Researcher: The target is a Campylobacterota protein with a dinitrogenase iron-molybdenum cofactor biosynthesis domain: MVVVIPVNNDNLEEAKITSFNDANFFLFLTLSTGAKIENYKFKKSFQDEMFDYIVVNNKNEELDEVFELGARALLARKNMYVEDIVEAIMFSELDEII

The starting nanobody, numbered sequentially like the target, is: QVQLVESGGGLVQPGGSLRLSCAASGFPITGSLPGWYRQAPGKQRELVARFTVLGRPKYADSVKGRFTISGDNAKNTVYLQMNSLKPEDTAVYYCNAPQLPSGSPLTVEQYWGQGTQVTVSS

Where does it sit?

Modeller: Against a target helix bearing Glu83, Val86, Glu87, Met90 and Phe91, and the neighbouring loop from Thr33 to Ile37. All three binding loops, CDR1 to CDR3, take part. Every structure and outcome here is computed, not measured.

Researcher: Step 1 makes Thr52Tyr and Val53Pro in CDR2. Are they worth keeping for predicted binding?

Modeller: No, predicted binding declines. Tyrosine rests against target Glu83 without threonine's hydrogen bond, and binder Arg56 loses its salt bridge to target Glu13. Proline keeps valine's partners, so the lost polar contacts are plausible causes.

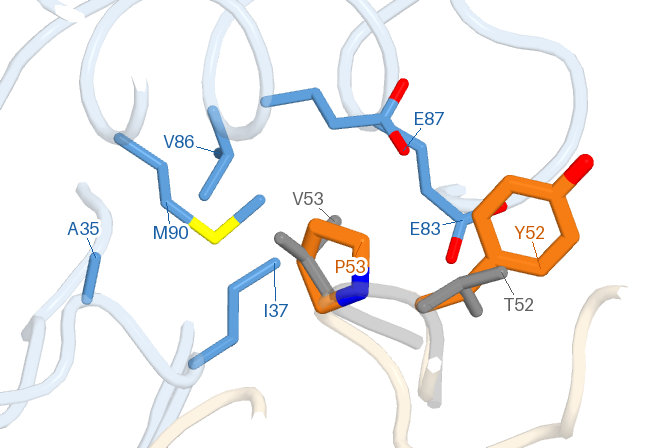
Thr52Tyr and Val53Pro near target Ile37, Glu83 and Val86, with old side chains gray, new ones orange and target residues blue. These views use one predicted model apiece and draw its polar contacts as dashes; the text goes by what most predictions agree on, which may be fewer bonds.

Researcher: Does step 2, Pro34Ser in CDR1 with Pro98Val in CDR3, strengthen predicted binding?

Modeller: Yes, stronger binding is predicted, and this becomes the working design. Position 98 trades target Met90 for Ala35 and Phe91, nonpolar partners suited to valine. Position 34 makes no lasting contact either way, but binder Leu33 gains a backbone hydrogen bond with target Gly34. Removing proline may let that loop settle, though neither mutation can be credited alone.

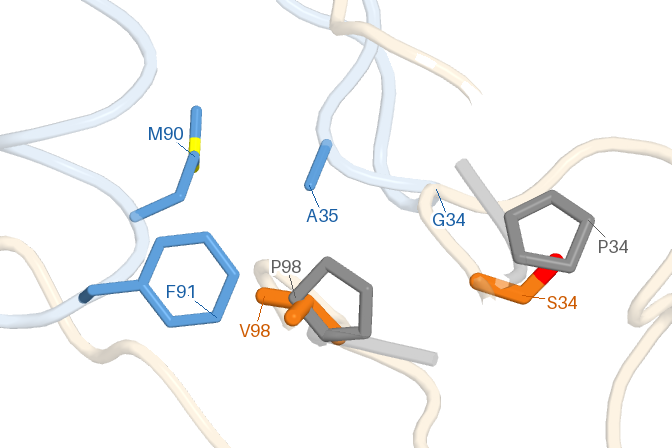
Pro34Ser and Pro98Val with target Gly34, Ala35, Met90 and Phe91.

Researcher: Is predicted binding lower or higher after step 3, Gln99His and Leu100Phe in CDR3?

Modeller: Much lower. Histidine loses glutamine's hydrogen bond to the target Thr33 backbone. Leucine nestles among target Leu31, Thr33, Ala35 and Met90; phenylalanine loses Leu31, perhaps because its flat ring fits less well.

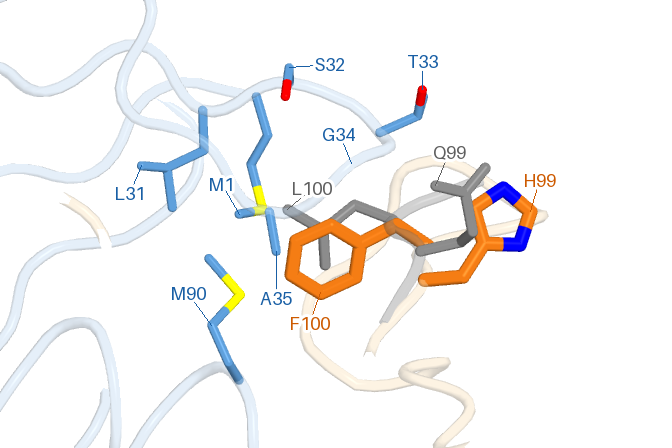
Gln99His and Leu100Phe with target Leu31, Thr33, Ala35 and Met90.

Researcher: Does step 4, Arg56Ser and Val98Ser, leave predicted binding unchanged?

Modeller: No, it goes down. Ser56 cannot replace the salt bridge to target Glu13, and small, polar Ser98 gives up valine's packing on target Ala35 and Phe91. Either loss could matter.

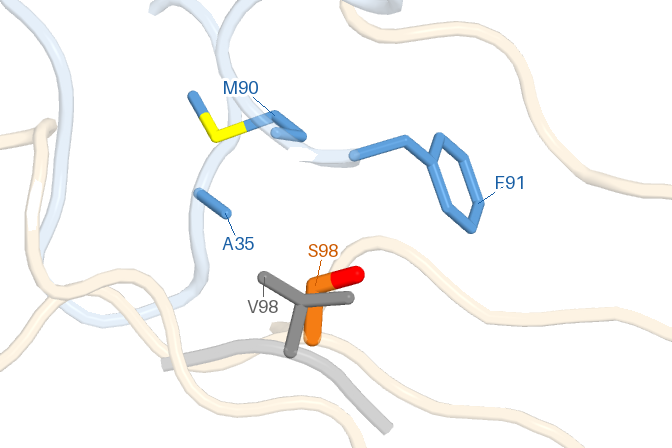
Val98Ser with target Ala35, Met90 and Phe91.

Researcher: Would step 5, Arg50Asn in CDR2 and Leu106Asn in CDR3, be worth adopting?

Modeller: Not especially; predicted binding barely changes, so the working design stays. Position 50 loses its salt bridge to target Glu87, and 106 keeps target Tyr53 but loses Met1 and Ile89. Those contacts may be dispensable, or offset by new ones from binder Asn96 and Gln110.

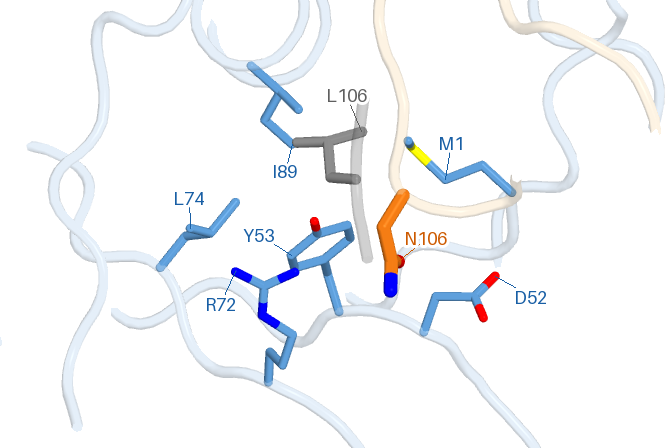
Leu106Asn with target Met1, Tyr53 and Ile89.

Researcher: Does step 6, Ser32Tyr in CDR1 with Arg56Lys, bring stronger predicted binding?

Modeller: No, it weakens sharply. Lysine preserves the bridge to target Glu13, and tyrosine adds target Thr33 to serine's contact with Gly34. Binder Leu33 and Val98 both leave target Phe91, however, so the bulky ring may displace its neighbours.

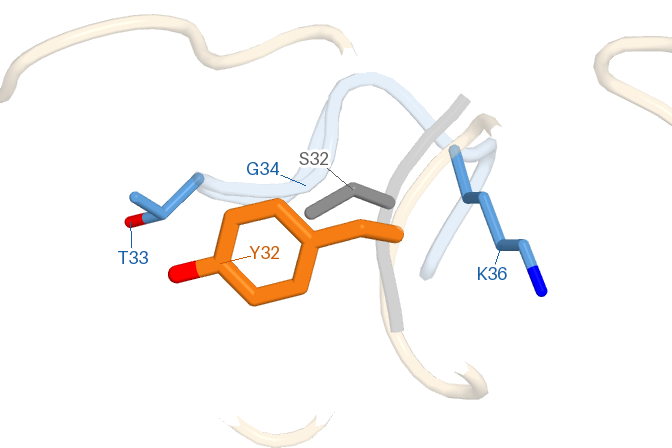
Ser32Tyr with target Thr33, Gly34 and Lys36.

Researcher: Is predicted binding lower or higher after step 7, Val53Pro with Ser104Arg in CDR3?

Modeller: Neither; it is essentially the same, and neither mutation is kept. Proline retains valine's packing and backbone hydrogen bond with target Ile37. Arginine turns serine's touch on target Asp52 into a salt bridge, without net benefit. Proline's apparent tolerance points towards Thr52Tyr in step 1, although the background differs.

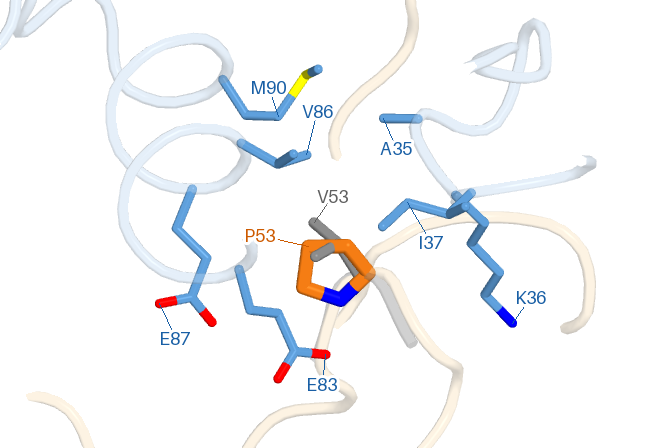
Val53Pro with target Ile37, Glu83, Val86 and Glu87.

Researcher: Does step 8, Leu100Lys and Leu106His, leave predicted binding unchanged?

Modeller: No, it falls steeply. Lysine finds hydrogen bonds to target Ile89 and Ser92 but abandons Leu31 and Ala35. Histidine leaves target Met1, Tyr53 and Ile89 for Glu96. Two backbone bonds to the target loop also vanish. The new polar contacts apparently cannot repay these losses.

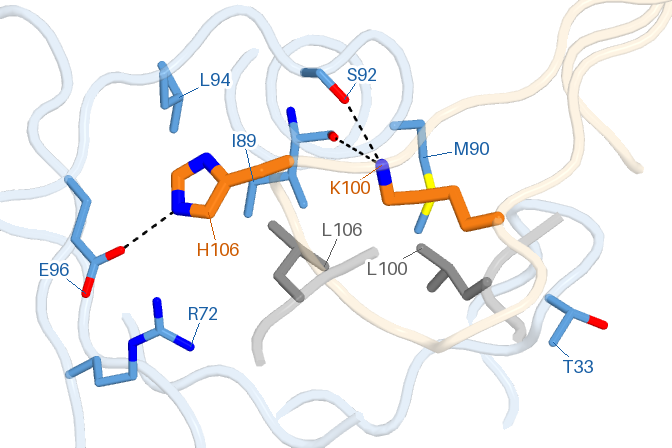
Leu100Lys and Leu106His with target Thr33, Ile89, Ser92 and Glu96.

Researcher: Are Val98Gly and Gly103Leu in CDR3, step 9, worth keeping?

Modeller: No, predicted binding declines greatly. Glycine has no side chain to cover target Ala35 and Phe91. Leu103 finds no stable partner where glycine only grazes the target, and may restrict the loop's shape.

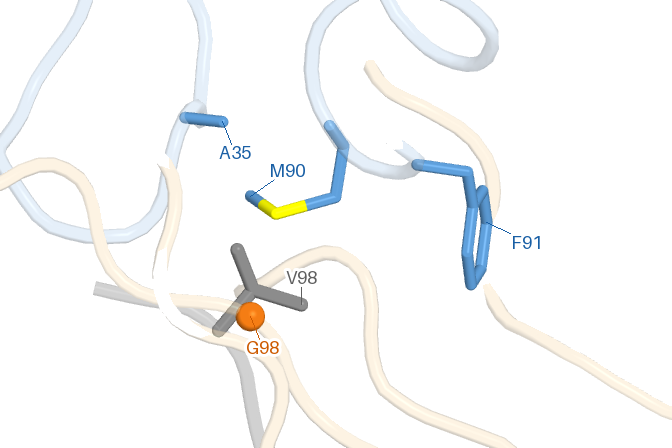
Val98Gly with target Ala35, Met90 and Phe91.

Researcher: Does step 10, Val53Phe and Leu54Phe in CDR2, strengthen predicted binding?

Modeller: No, it is far weaker. Both rings touch more of the target, including Leu31 and Leu12, yet the backbone bonds from binder position 53 to target Ile37 and binder Leu33 to target Gly34 disappear. The bulk probably pries the backbones apart.

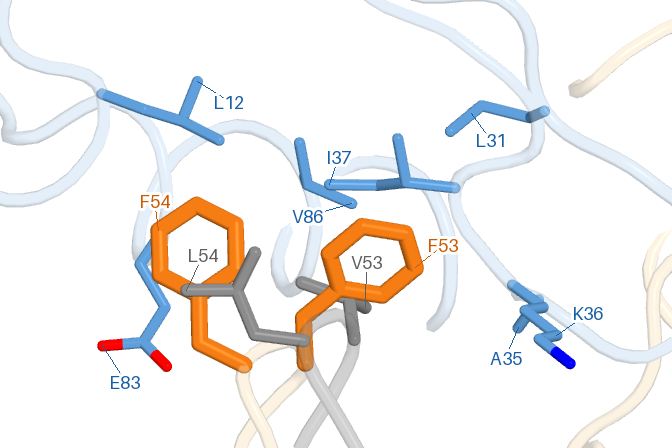
Val53Phe and Leu54Phe with target Leu12, Leu31, Ile37 and Val86.

Researcher: Is predicted binding lower or higher after step 11, Val53His with Pro105Asp in CDR3?

Modeller: Far lower. Histidine keeps valine's partners, and aspartate bonds to target Tyr53 and Arg72, which proline only brushes. But binder Thr52 and Leu54 lose hold of target Glu83, suggesting that the larger, polar histidine unsettles CDR2.

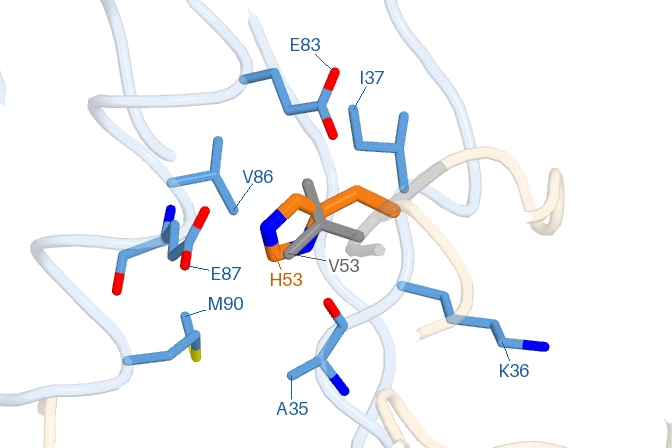
Val53His with target Ile37, Glu83, Val86 and Glu87.

Researcher: Does step 12, Val53Gly and Leu100Asp, leave predicted binding unchanged?

Modeller: No, it drops heavily, and the nanobody cannot be placed reliably, so its contacts are unknown. Presumably it hurts to strip the side chain covering target Ile37 and Val86 while putting a charge into leucine's largely nonpolar niche.

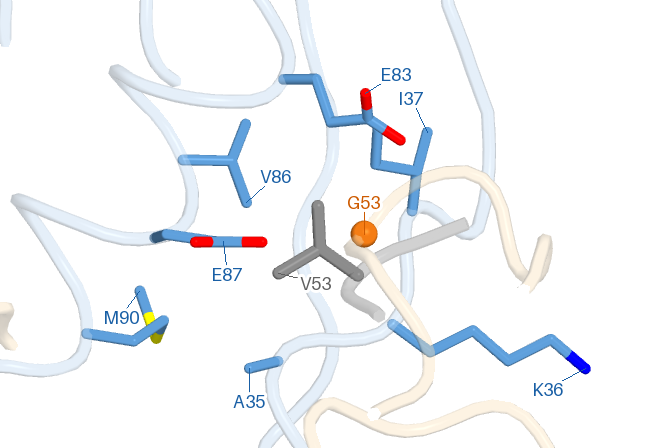
Val53Gly with target Ile37, Glu83 and Val86.

Researcher: Would step 13, Gly103Leu and Val108Leu in CDR3, be worth adopting?

Modeller: No, predicted binding declines severely. Leu103 now reaches target Met1, and position 108 still lies on target Met90, so the contacts don't explain it. Gly103Leu also features in step 9, hinting that the loop needs glycine's flexibility.

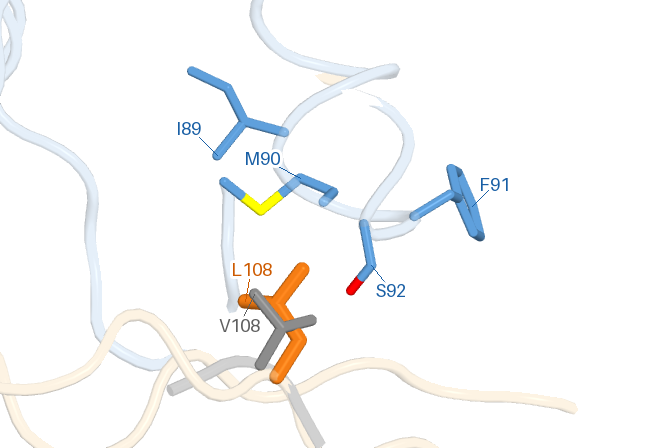
Val108Leu with target Ile89, Met90 and Phe91.

Researcher: Does step 14, Arg50Phe and Leu100Arg, bring stronger predicted binding?

Modeller: No, it is much weaker, with no trustworthy arrangement of the complex. Phenylalanine cannot form a salt bridge with target Glu87, but step 5 tolerates losing that. A charge replacing Leu100 is the likelier cause.

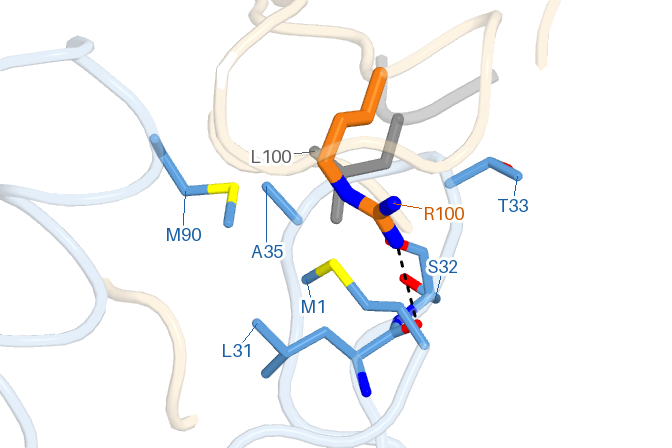
Leu100Arg with target Leu31, Thr33, Ala35 and Met90.

Researcher: Is predicted binding lower or higher after step 15, Val53Gln and Arg56Asn?

Modeller: Considerably lower. Glutamine keeps target Ile37 and Val86 but loses Glu83, and may be too polar for that surface. Neutral asparagine forfeits the bridge to target Glu13, and binder Leu33 and Val98 slip off target Phe91.

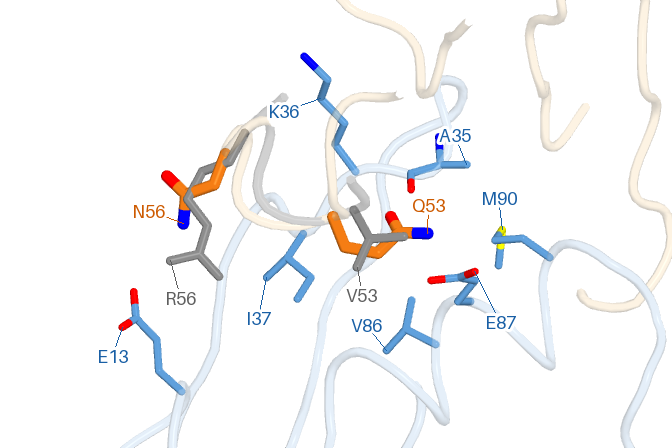
Val53Gln and Arg56Asn with target Glu13, Ile37 and Val86.

Researcher: Does step 16, Gly55Asp in CDR2 with Gln99Arg, leave predicted binding unchanged?

Modeller: No, it goes up, making this the working design. Where glycine has no steady partner, aspartate forms a salt bridge with target Lys36. Arginine loses glutamine's hydrogen bond to target Thr33 and only skims the loop. The new charge pair is the likeliest reason, though it is not isolated.

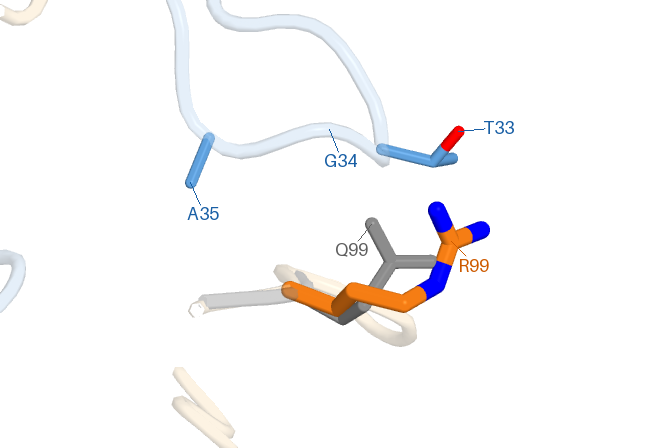
Gln99Arg with target Thr33, Gly34 and Ala35.

Researcher: Are Asp55Asn and Leu100Pro, step 17, worth keeping?

Modeller: No, predicted binding declines sharply. Asparagine has aspartate's shape without its charge, and loses the bridge to target Lys36. Proline, lacking a backbone NH, loses leucine's hydrogen bond with target Thr33, along with its reach to Met1 and Leu31.

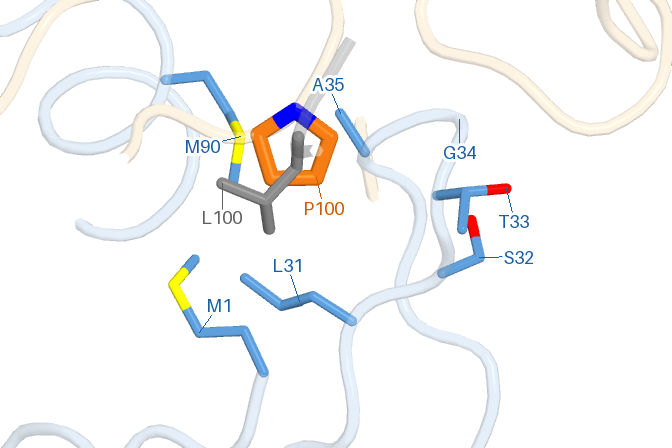
Leu100Pro with target Met1, Leu31, Thr33 and Ala35.

Researcher: Which design is best overall?

Modeller: The one from step 16, carrying Pro34Ser, Gly55Asp, Pro98Val and Gln99Arg. It is predicted to bind better than the start, with moderate confidence in the interface.

Its sequence is: QVQLVESGGGLVQPGGSLRLSCAASGFPITGSLSGWYRQAPGKQRELVARFTVLDRPKYADSVKGRFTISGDNAKNTVYLQMNSLKPEDTAVYYCNAVRLPSGSPLTVEQYWGQGTQVTVSS

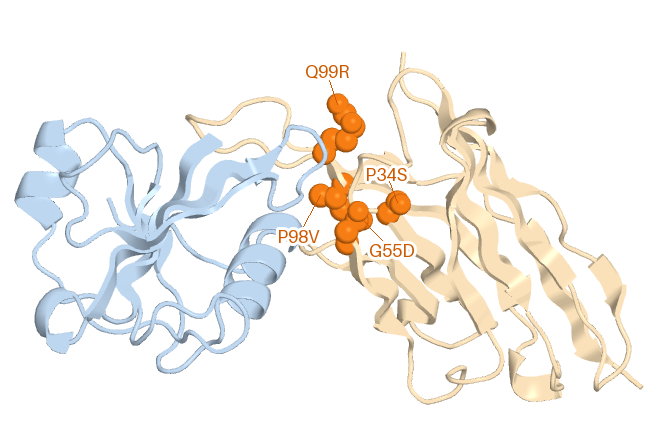
The final complex, target pale blue and binder pale orange, with side chains that differ from the start as orange spheres.

Researcher: What does this target want from a binder?

Modeller: The predictions favor modestly sized nonpolar side chains: binder Val53 on target Ile37 and Val86, Val98 on target Ala35, Met90 and Phe91, and Leu100 on target Leu31, Thr33 and Ala35. These accompany backbone hydrogen bonds from binder positions 33, 53 and 100 to the target loop. Around them, the favored polar partners are binder Thr52 for target Glu83, an acid at 55 for target Lys36, and arginine at 56 for target Glu13.

Mutations always come in pairs, so individual blame is tentative. Still, the predictions argue against rings at binder positions 32 and 52, large or polar residues at 53, shrinking 98, replacing Leu100, and leucine at 103. Extra contacts seem of little use when the central packing and backbone pairing give way.